Scientist: The target is hydroxymyristoyl-ACP dehydratase from Rhodanobacteraceae.

Target sequence: MNPVHAFTIDAGHPAFAGHFPGHPIAPGVLLLQHVADALRAVAGERMTGVPEAKFIQPLLPGESASVTLAGGEGRWKFTVARGSDVLVRGSVTGSAA

Starting minibinder sequence: MIKIEYFDINFKGLIYKVKLKFDGEDYIPTILFPETGKTQKLIMSDKLEAIEGIKFLVELFNQ

Here is the predicted structure of the unmutated complex.
């Protein structure tokens, strides 16, 4: 098991306003920003592309998640999970920062 | 039922052509940039999130 980057999106985060009224969820782009942060933190790489990302379940206000990376040398598979629940999975490319 | 739409993203004076596919369950936007060999593929159940997501990736990777 290789959790590489844990994060929480505070329930008061401005991204929830308007996304969506009565049904607040974290925008998928915010989750991808955390994947990019994880890649930099773990491997020292800048994310340069997202060949594929599948959004499976939403992350709700105040919830915590973790990014797991597998691979190396600019080619990485990632998973964003809330506990055992996969929220996003896919692949990213990177280059040495 | 498969539905396909096309739209453009204008960012910093360049046009990025997008193919938006709906496969009956998910929206899948992709950038039509065969010269670079790079593709960006998001698979999302919400149309607006898919459009916003691919626009975000264009802006992120073409600063």
């Amino acid at each position: 098991m290789n959790p590489v980057h844990a994060f929480t999106i505070d329930a008061g985060h401005p991204a929830f306003a308007g996304h969506f009224p009565g049904h607040p969820i974290a925008p998928g782009v915010l989750l991808l920003q955390h994947v990019a942060d994880a890649l930099r933190a773990v491997a020292g790489e800048r994310m340069t592309g997202v060949p594929e990302a599948k959004f499976i379940q939403p992350l709700l206000p105040g919830e915590s998640a973790s990014v797991t990376l597998a691979g190396g040398e600019g080619r990485w598979k990632f998973t964003v999970a809330r506990g055992s629940d996969v929220l996003v999975r896919g692949s990213v490319t990177g280059s040495a920062a | 039922m498969i539905k396909i739409e096309y739209f453009d993203i204008n960012f910093k004076g360049l046009i990025y052509k997008v193919k938006l596919k709906f496969d009956g369950e998910d929206y899948i936007p992709t950038i039509l940039f065969p010269e670079t060999g790079k593709t960006q593929k998001l698979i999302m159940s919400d149309k607006l999130e898919a459009i916003e997501g691919i626009k975000f990736l264009v802006e992120l990777f073409n600063q």

Colleague: Every structure and outcome here is a computed prediction, not a laboratory measurement.

Scientist: On binder strand 4, Lys41 makes backbone hydrogen bonds with target Val50, Pro51 and Ala53, and Ile43 with Ala53 and Phe55. Both touch target Glu52, and Ile43 also meets target Lys54. How would p.Lys41Met + p.Ile43Leu change the interaction?

Colleague: It is predicted to weaken it greatly, so the starting design stays. No reliable placement emerges. The mutations may disturb the pairing between binder and target strands, but neither can be blamed alone.

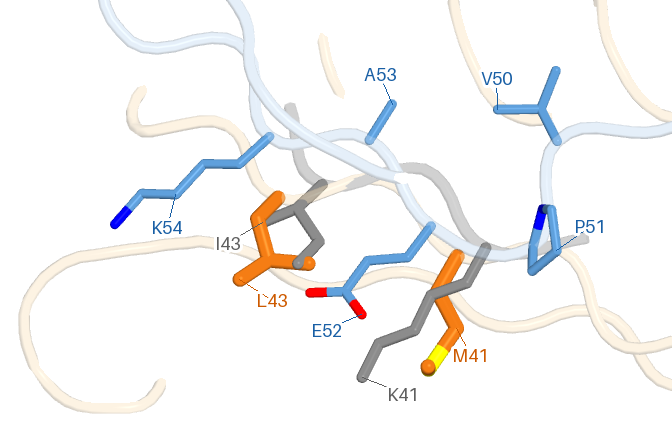
The p.Lys41Met + p.Ile43Leu sites by target Val50 through Lys54, with old side chains gray, new ones orange and target residues blue. Each close-up shows one of several predicted models, with close polar atoms joined by dashes; the text follows the consensus of the predictions, so the two can differ.

Scientist: Phe56, on binder helix 1, rests against target Val29 and Gln33. Is p.Phe56Gln harmful or helpful?

Colleague: Very helpful, the prediction suggests, and this becomes the best design so far. Gln56 keeps the Val29 contact, while binder Leu60 now reaches Val29 and Gln33. Binder Lys41 gains a salt bridge to target Glu52, although binder Glu49 loses its hydrogen bonds to target His19 and Gly28. Removing the bulky ring may let the helices settle together.

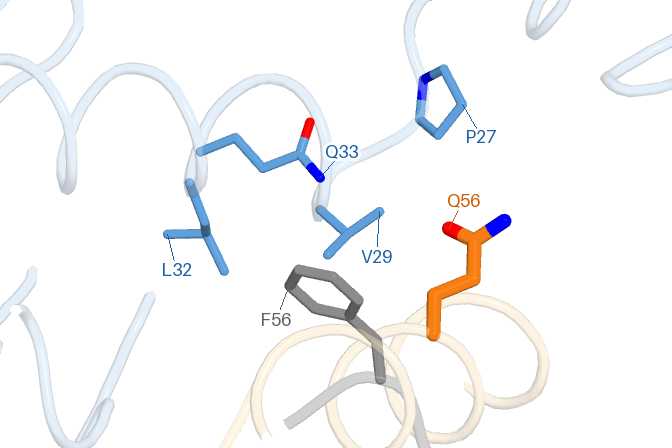
The p.Phe56Gln site by target Pro27, Val29, Leu32 and Gln33.

Scientist: Binder Gln40 touches target Gly49 and Val50, hydrogen-bonding to the latter's backbone, and Lys41 has its strand pairing and salt bridge. How does p.Gln40Val + p.Lys41Tyr fare against the best design so far?

Colleague: It is predicted to fare far worse, with no dependable bound arrangement. Valine cannot make that side-chain hydrogen bond, nor tyrosine the salt bridge, but their shapes may matter more than those losses.

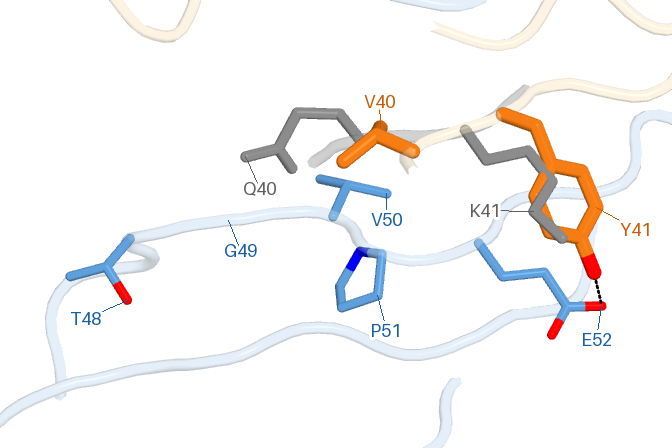
The p.Gln40Val + p.Lys41Tyr sites by target Thr48 through Glu52.

Scientist: Binder Leu42 only grazes target Leu32, Ala53 and Phe55, next to Lys41 and its salt bridge. What would p.Lys41Glu + p.Leu42Val do to the interaction?

Colleague: It would be expected to weaken it severely. The binder's placement is uncertain, so new contacts cannot be read. Glutamate might repel target Glu52, though the valine could also contribute.

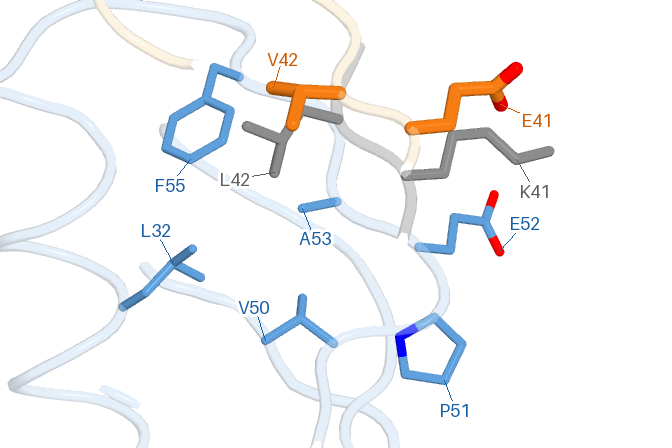
The p.Lys41Glu + p.Leu42Val sites by target Leu32, Glu52, Ala53 and Phe55.

Scientist: On the binder helix, Leu48 has no consistent target contact, while Phe61 lies across target Met47, Thr48, Gly49 and Val50. Does p.Leu48Glu + p.Phe61Met hurt or help?

Colleague: It helps, by prediction, and both mutations are carried forward. Glu48 touches target Phe20, Met61 keeps the ring's contacts except Val50, and binder Leu60 adds target Leu32. Flexible methionine may let the helix fit more closely, but the credit cannot be divided.

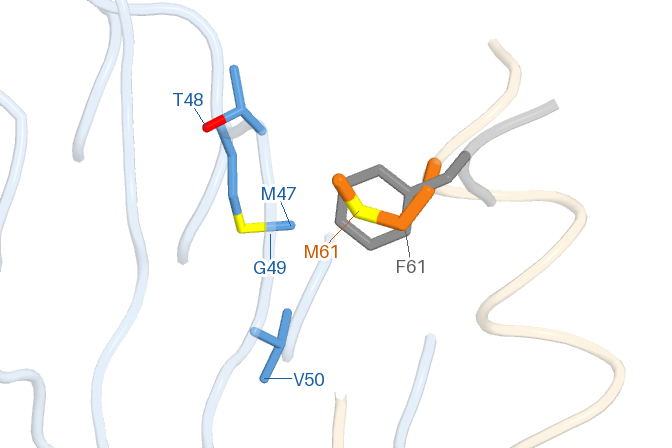
The p.Phe61Met site by target Met47 through Val50.

Scientist: Binder Gln40 still hydrogen-bonds to target Val50, and binder Lys41 bridges to target Glu52. How does p.Gln40Met + p.Lys41Gln compare?

Colleague: It fares better in the prediction and becomes the best design so far. Met40 lies against target Gly49 and Val50, and Gln41 keeps the backbone bonds to Val50, Pro51 and Ala53. The side-chain hydrogen bond and salt bridge are gone, so neither seems essential. Nonpolar packing by methionine may compensate.

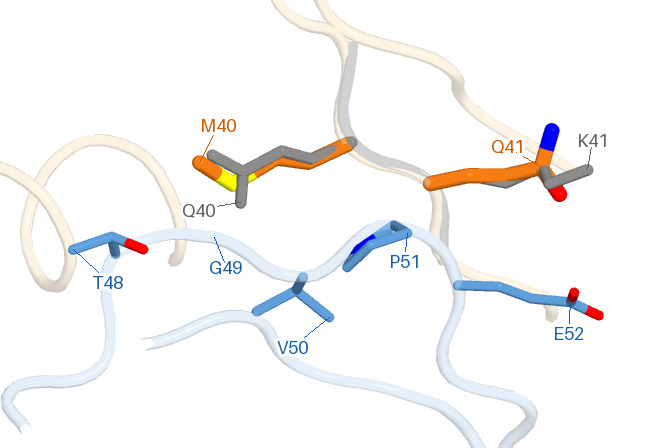
The p.Gln40Met + p.Lys41Gln sites by target Thr48 through Glu52.

Scientist: With binder Gln41 paired to the target strand and Gln56 against target Val29, how would p.Gln41His + p.Gln56Ile affect binding?

Colleague: It is predicted to weaken it sharply. His41 touches target Glu52 and adds a hydrogen bond to Pro51, but loses the backbone bond to Val50. Ile56 still meets target Val29, while binder Leu60 leaves Val29 and Gln33. Both strand and helix may be less well seated, despite added contacts elsewhere.

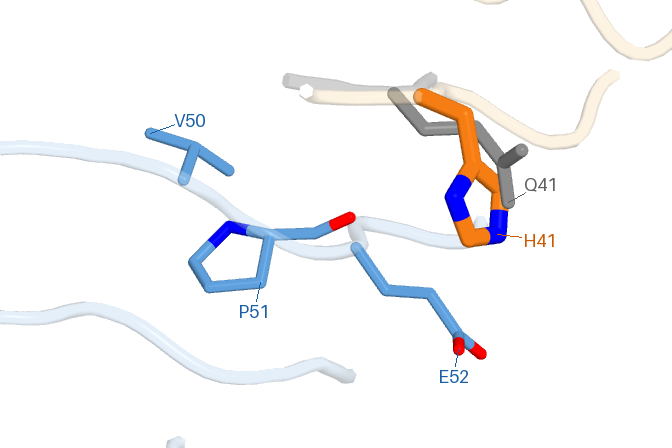
The p.Gln41His site by target Val50, Pro51 and Glu52.

Scientist: Binder Met44 sits against target Phe55, and the binder's own Glu52 just brushes target His19 and Phe20. Is p.Met44Trp + p.Glu52Asn harmful or helpful?

Colleague: Very harmful, as modelled. Trp44 keeps Phe55 and Asn52 meets Phe20, but binder Gln41 loses its bond to target Val50, Ile43 leaves target Glu52, and Leu60 leaves target Val29. The large indole may displace the strand, though its effect is not isolated.

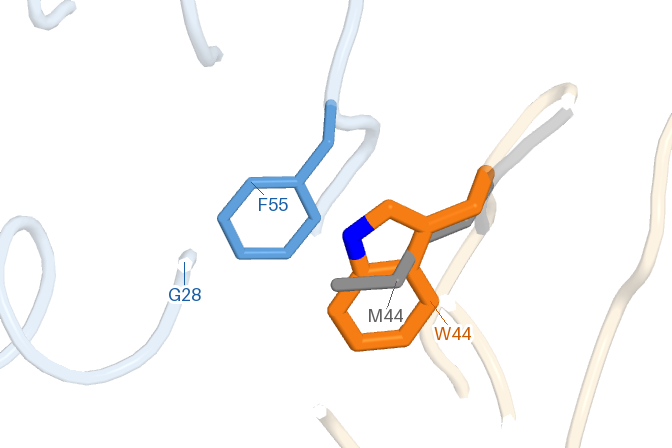
The p.Met44Trp site by target Gly28 and Phe55.

Scientist: Asp26, in a binder loop, hardly reaches target Lys54, and binder Gln56 touches target Val29. How does p.Asp26Ile + p.Gln56Arg fare?

Colleague: It is predicted to fare worse. Ile26 makes no lasting contact, Arg56 touches target Pro27 and Val29, and binder Glu52 gains a hydrogen bond to target His19. These contacts don't explain the decline.

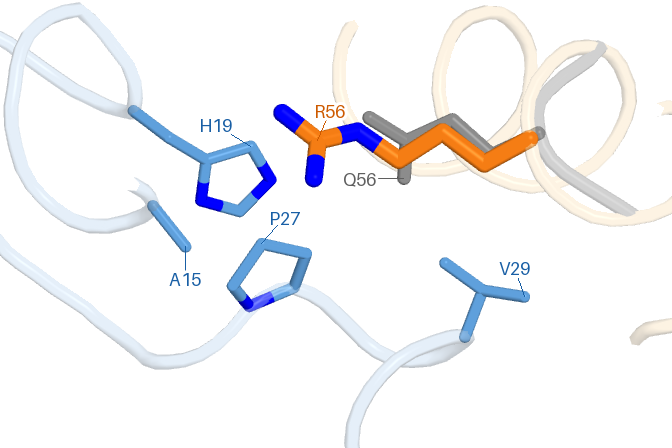
The p.Gln56Arg site by target Ala15, His19, Pro27 and Val29.

Scientist: Binder Leu42 skims target Leu32, Ala53 and Phe55, while Leu60 nestles against target Val29, Leu32 and Gln33. How would p.Leu42Lys + p.Leu60His change the interaction?

Colleague: It would weaken it greatly, according to the prediction, which finds no convincing bound position. Replacing leucines with charged or polar residues beside a largely nonpolar surface is plausibly costly, because such groups resist shedding water.

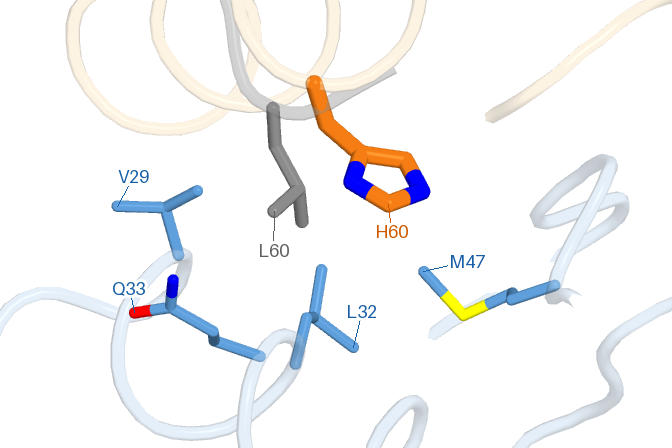
The p.Leu60His site, overlaid on the earlier design's pose, by target Val29, Leu32, Gln33 and Met47.

Scientist: Binder Glu52 has only marginal contact with target His19 and Phe20, and Gln56 leans on target Val29. Would p.Glu52Asn + p.Gln56Val hurt or help?

Colleague: It is predicted to hurt. Asn52 has no stable partner, and Val56 touches target Val29 and Leu30. Binder Leu60 loses Val29, and binder Ile43 loses target Glu52. Valine branches close to the backbone and suits helices poorly, which may be part of the cost.

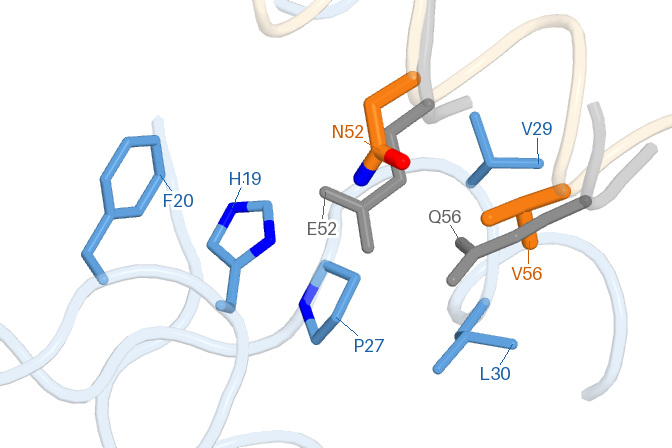
The p.Glu52Asn + p.Gln56Val sites by target His19, Phe20, Val29 and Leu30.

Scientist: Binder Met40 covers target Gly49 and Val50, and Met61 covers target Met47 and Thr48. How does p.Met40Phe + p.Met61Leu compare with the best design so far?

Colleague: It fares about equally in the prediction, so both methionines stay. Phe40 adds target Pro51, and Leu61 adds target Gly49. These positions seem to accept other nonpolar side chains, at least together, without benefiting from the extra contact.

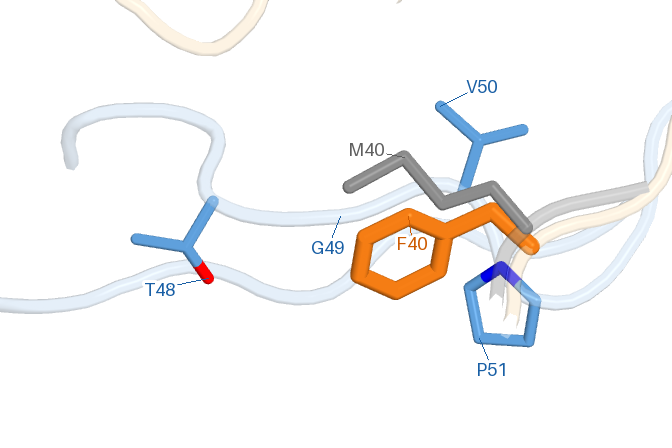
The p.Met40Phe site by target Thr48 through Pro51.

Scientist: Binder Ile43 lies against target Glu52 and Lys54, and Glu48 against target Phe20. What would p.Ile43Phe + p.Glu48Leu do to binding?

Colleague: It is expected to weaken it. Leu48 still touches Phe20. Phe43 keeps the backbone bonds and Lys54 but loses target Glu52, and binder Leu60 loses target Gln33. The ring may fit this strand surface less well than isoleucine, though the pair cannot establish that.

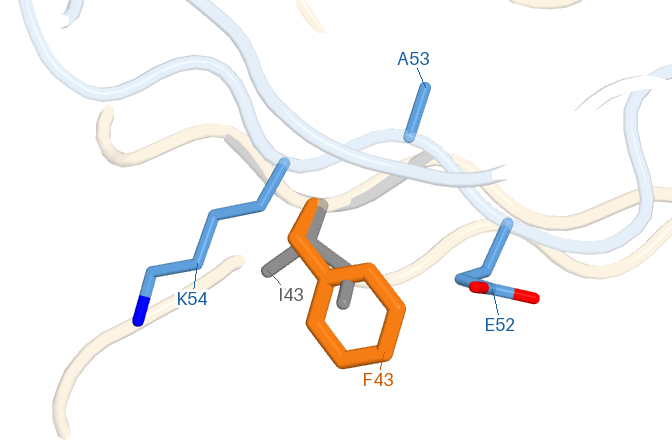
The p.Ile43Phe site by target Glu52, Ala53 and Lys54.

Scientist: Binder Glu49 touches target Phe20, and Leu60 spans target Val29, Leu32 and Gln33. Is p.Glu49Leu + p.Leu60His harmful or helpful?

Colleague: Strongly harmful, the prediction indicates. Leu49 adds target Ile25. His60 keeps Val29 and hydrogen-bonds to Gln33 but loses Leu32, and binder Gln41 loses its backbone bond to target Pro51. A new polar bond may be poor compensation for leucine's nonpolar fit.

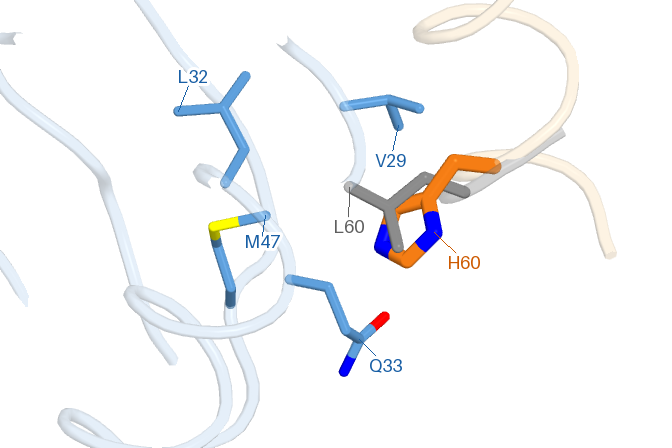
The p.Leu60His site by target Val29, Leu32, Gln33 and Met47.

Scientist: Given binder Ile43's contacts with target Glu52 and Lys54, how does p.Ile43Tyr fare on its own?

Colleague: It fares worse, as computed. Like phenylalanine, Tyr43 retains the backbone bonds and Lys54 but loses target Glu52, and binder Leu60 again leaves target Gln33. Here the cost belongs to a single mutation, suggesting that side-chain shape matters even when strand pairing survives.

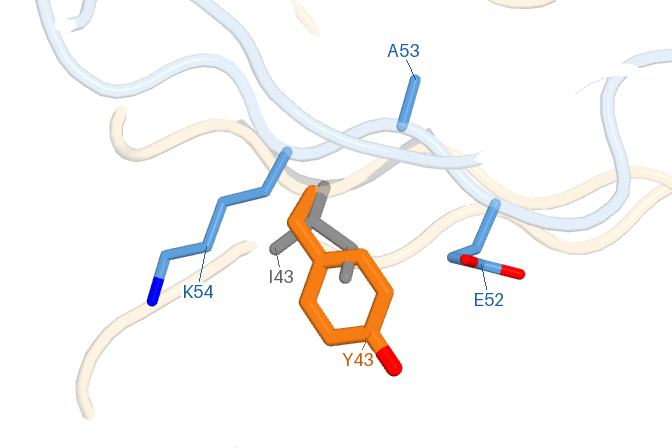
The p.Ile43Tyr site by target Glu52, Ala53 and Lys54.

Scientist: Binder Met40 meets target Gly49 and Val50, and Ile43 meets target Glu52 and Lys54. How would p.Met40Glu + p.Ile43Ala alter the interaction?

Colleague: It is predicted to weaken it. Glu40 keeps its neighbors and hydrogen-bonds to the Val50 backbone. Ala43 stays paired but no longer touches target Glu52. Alanine may be too small, and a charge at binder position 40 may carry its own cost.

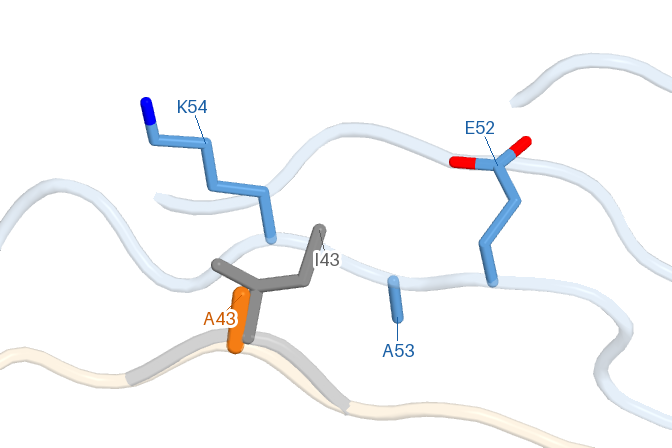
The p.Ile43Ala site by target Glu52, Ala53 and Lys54.

Scientist: Binder Gln41 pairs with target Val50, Pro51 and Ala53, while Leu60 contacts target Val29, Leu32 and Gln33. Does p.Gln41Ile + p.Leu60His hurt or help?

Colleague: It hurts badly in the prediction. Ile41 touches target Glu52 but loses the Val50 bond, and His60 retains only Val29. Every design with His60 falls far behind, which points toward a need for leucine, although histidine always comes with another mutation.

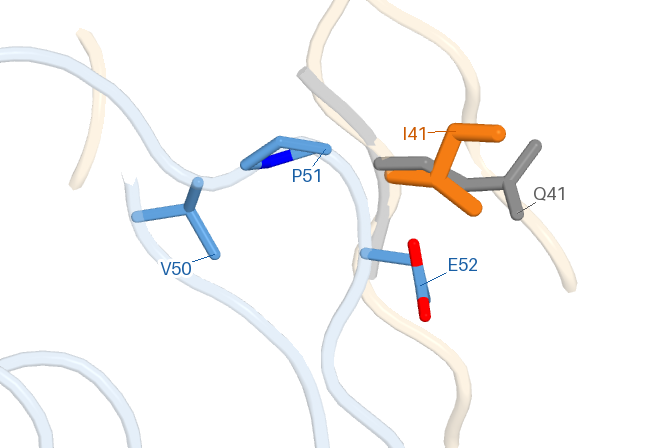
The p.Gln41Ile site by target Val50, Pro51 and Glu52.

Scientist: Binder Glu49 rests on Phe20 in a target loop. How does p.Glu49Arg fare against the best design so far?

Colleague: It is predicted to fare about equally, so glutamate stays. Arg49 keeps Phe20 and adds target Ile25, while binder Leu60 loses target Val29. Reversing the charge has little net effect, suggesting that neither charge is strongly preferred here.

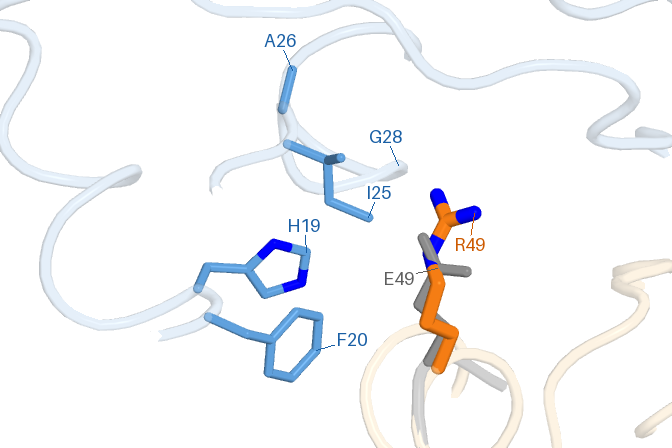
The p.Glu49Arg site by target His19, Phe20 and Ile25.

Scientist: Binder Asp26 only brushes target Lys54, and Leu60 sits against target Val29, Leu32 and Gln33. How would p.Asp26Thr + p.Leu60Ile change the interaction?

Colleague: It would be expected to weaken it. Thr26 has no persistent contact, and Ile60 reaches only Val29. Nonpolar character alone may be insufficient without leucine's shape, though the loop mutation could share the blame.

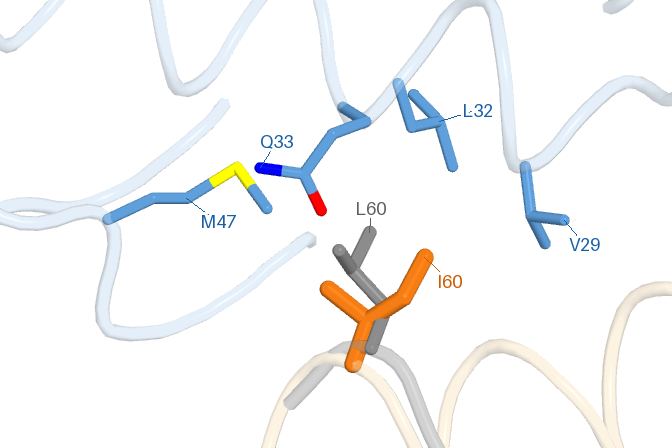
The p.Leu60Ile site by target Val29, Leu32, Gln33 and Met47.

Scientist: Which design ranks best overall?

Colleague: The one carrying p.Gln40Met + p.Lys41Gln + p.Leu48Glu + p.Phe56Gln + p.Phe61Met. It is predicted to be far better than the start, with a confidently modelled interface.

Final sequence: MIKIEYFDINFKGLIYKVKLKFDGEDYIPTILFPETGKTMQLIMSDKEEAIEGIKQLVELMNQ

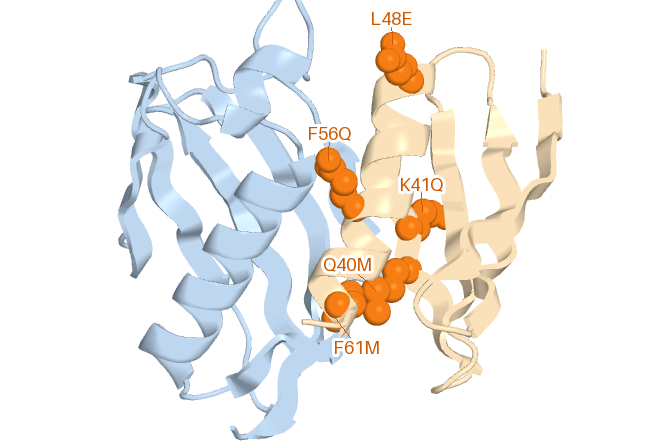
The whole final complex, with the target pale blue, the binder pale orange and side chains that differ from the start as orange spheres.

Scientist: What does this target want from a binder?

Colleague: The predictions favor a binder strand whose backbone, at positions 41 and 43, pairs with target Val50, Pro51, Ala53 and Phe55. They favor glutamine at 41 and isoleucine at 43, where it fits against target Glu52 and Lys54. Nonpolar side chains flank these, with Met40 on target Gly49 and Val50, and Met44 on target Phe55.

On the binder helix, they favor Gln56 beside target Val29, Leu60 across target Val29, Leu32 and Gln33, and Met61 over target Met47 and Thr48. Binder Phe40 and Leu61 together serve about as well as the methionines. Binder positions 48 and 49 meet target Phe20, and 49 accepts either charge.

They argue against phenylalanine at binder position 56 and tyrosine at 43. Less certainly, because the mutations come in pairs, they also disfavor the other replacements tried for Ile43, histidine or isoleucine at 60, tryptophan at 44, isoleucine, valine or arginine at 56, and nonpolar, aromatic or acidic residues at 41. Overall, they favor preserving strand pairing and the fit of Ile43 and Leu60 over simply adding contacts.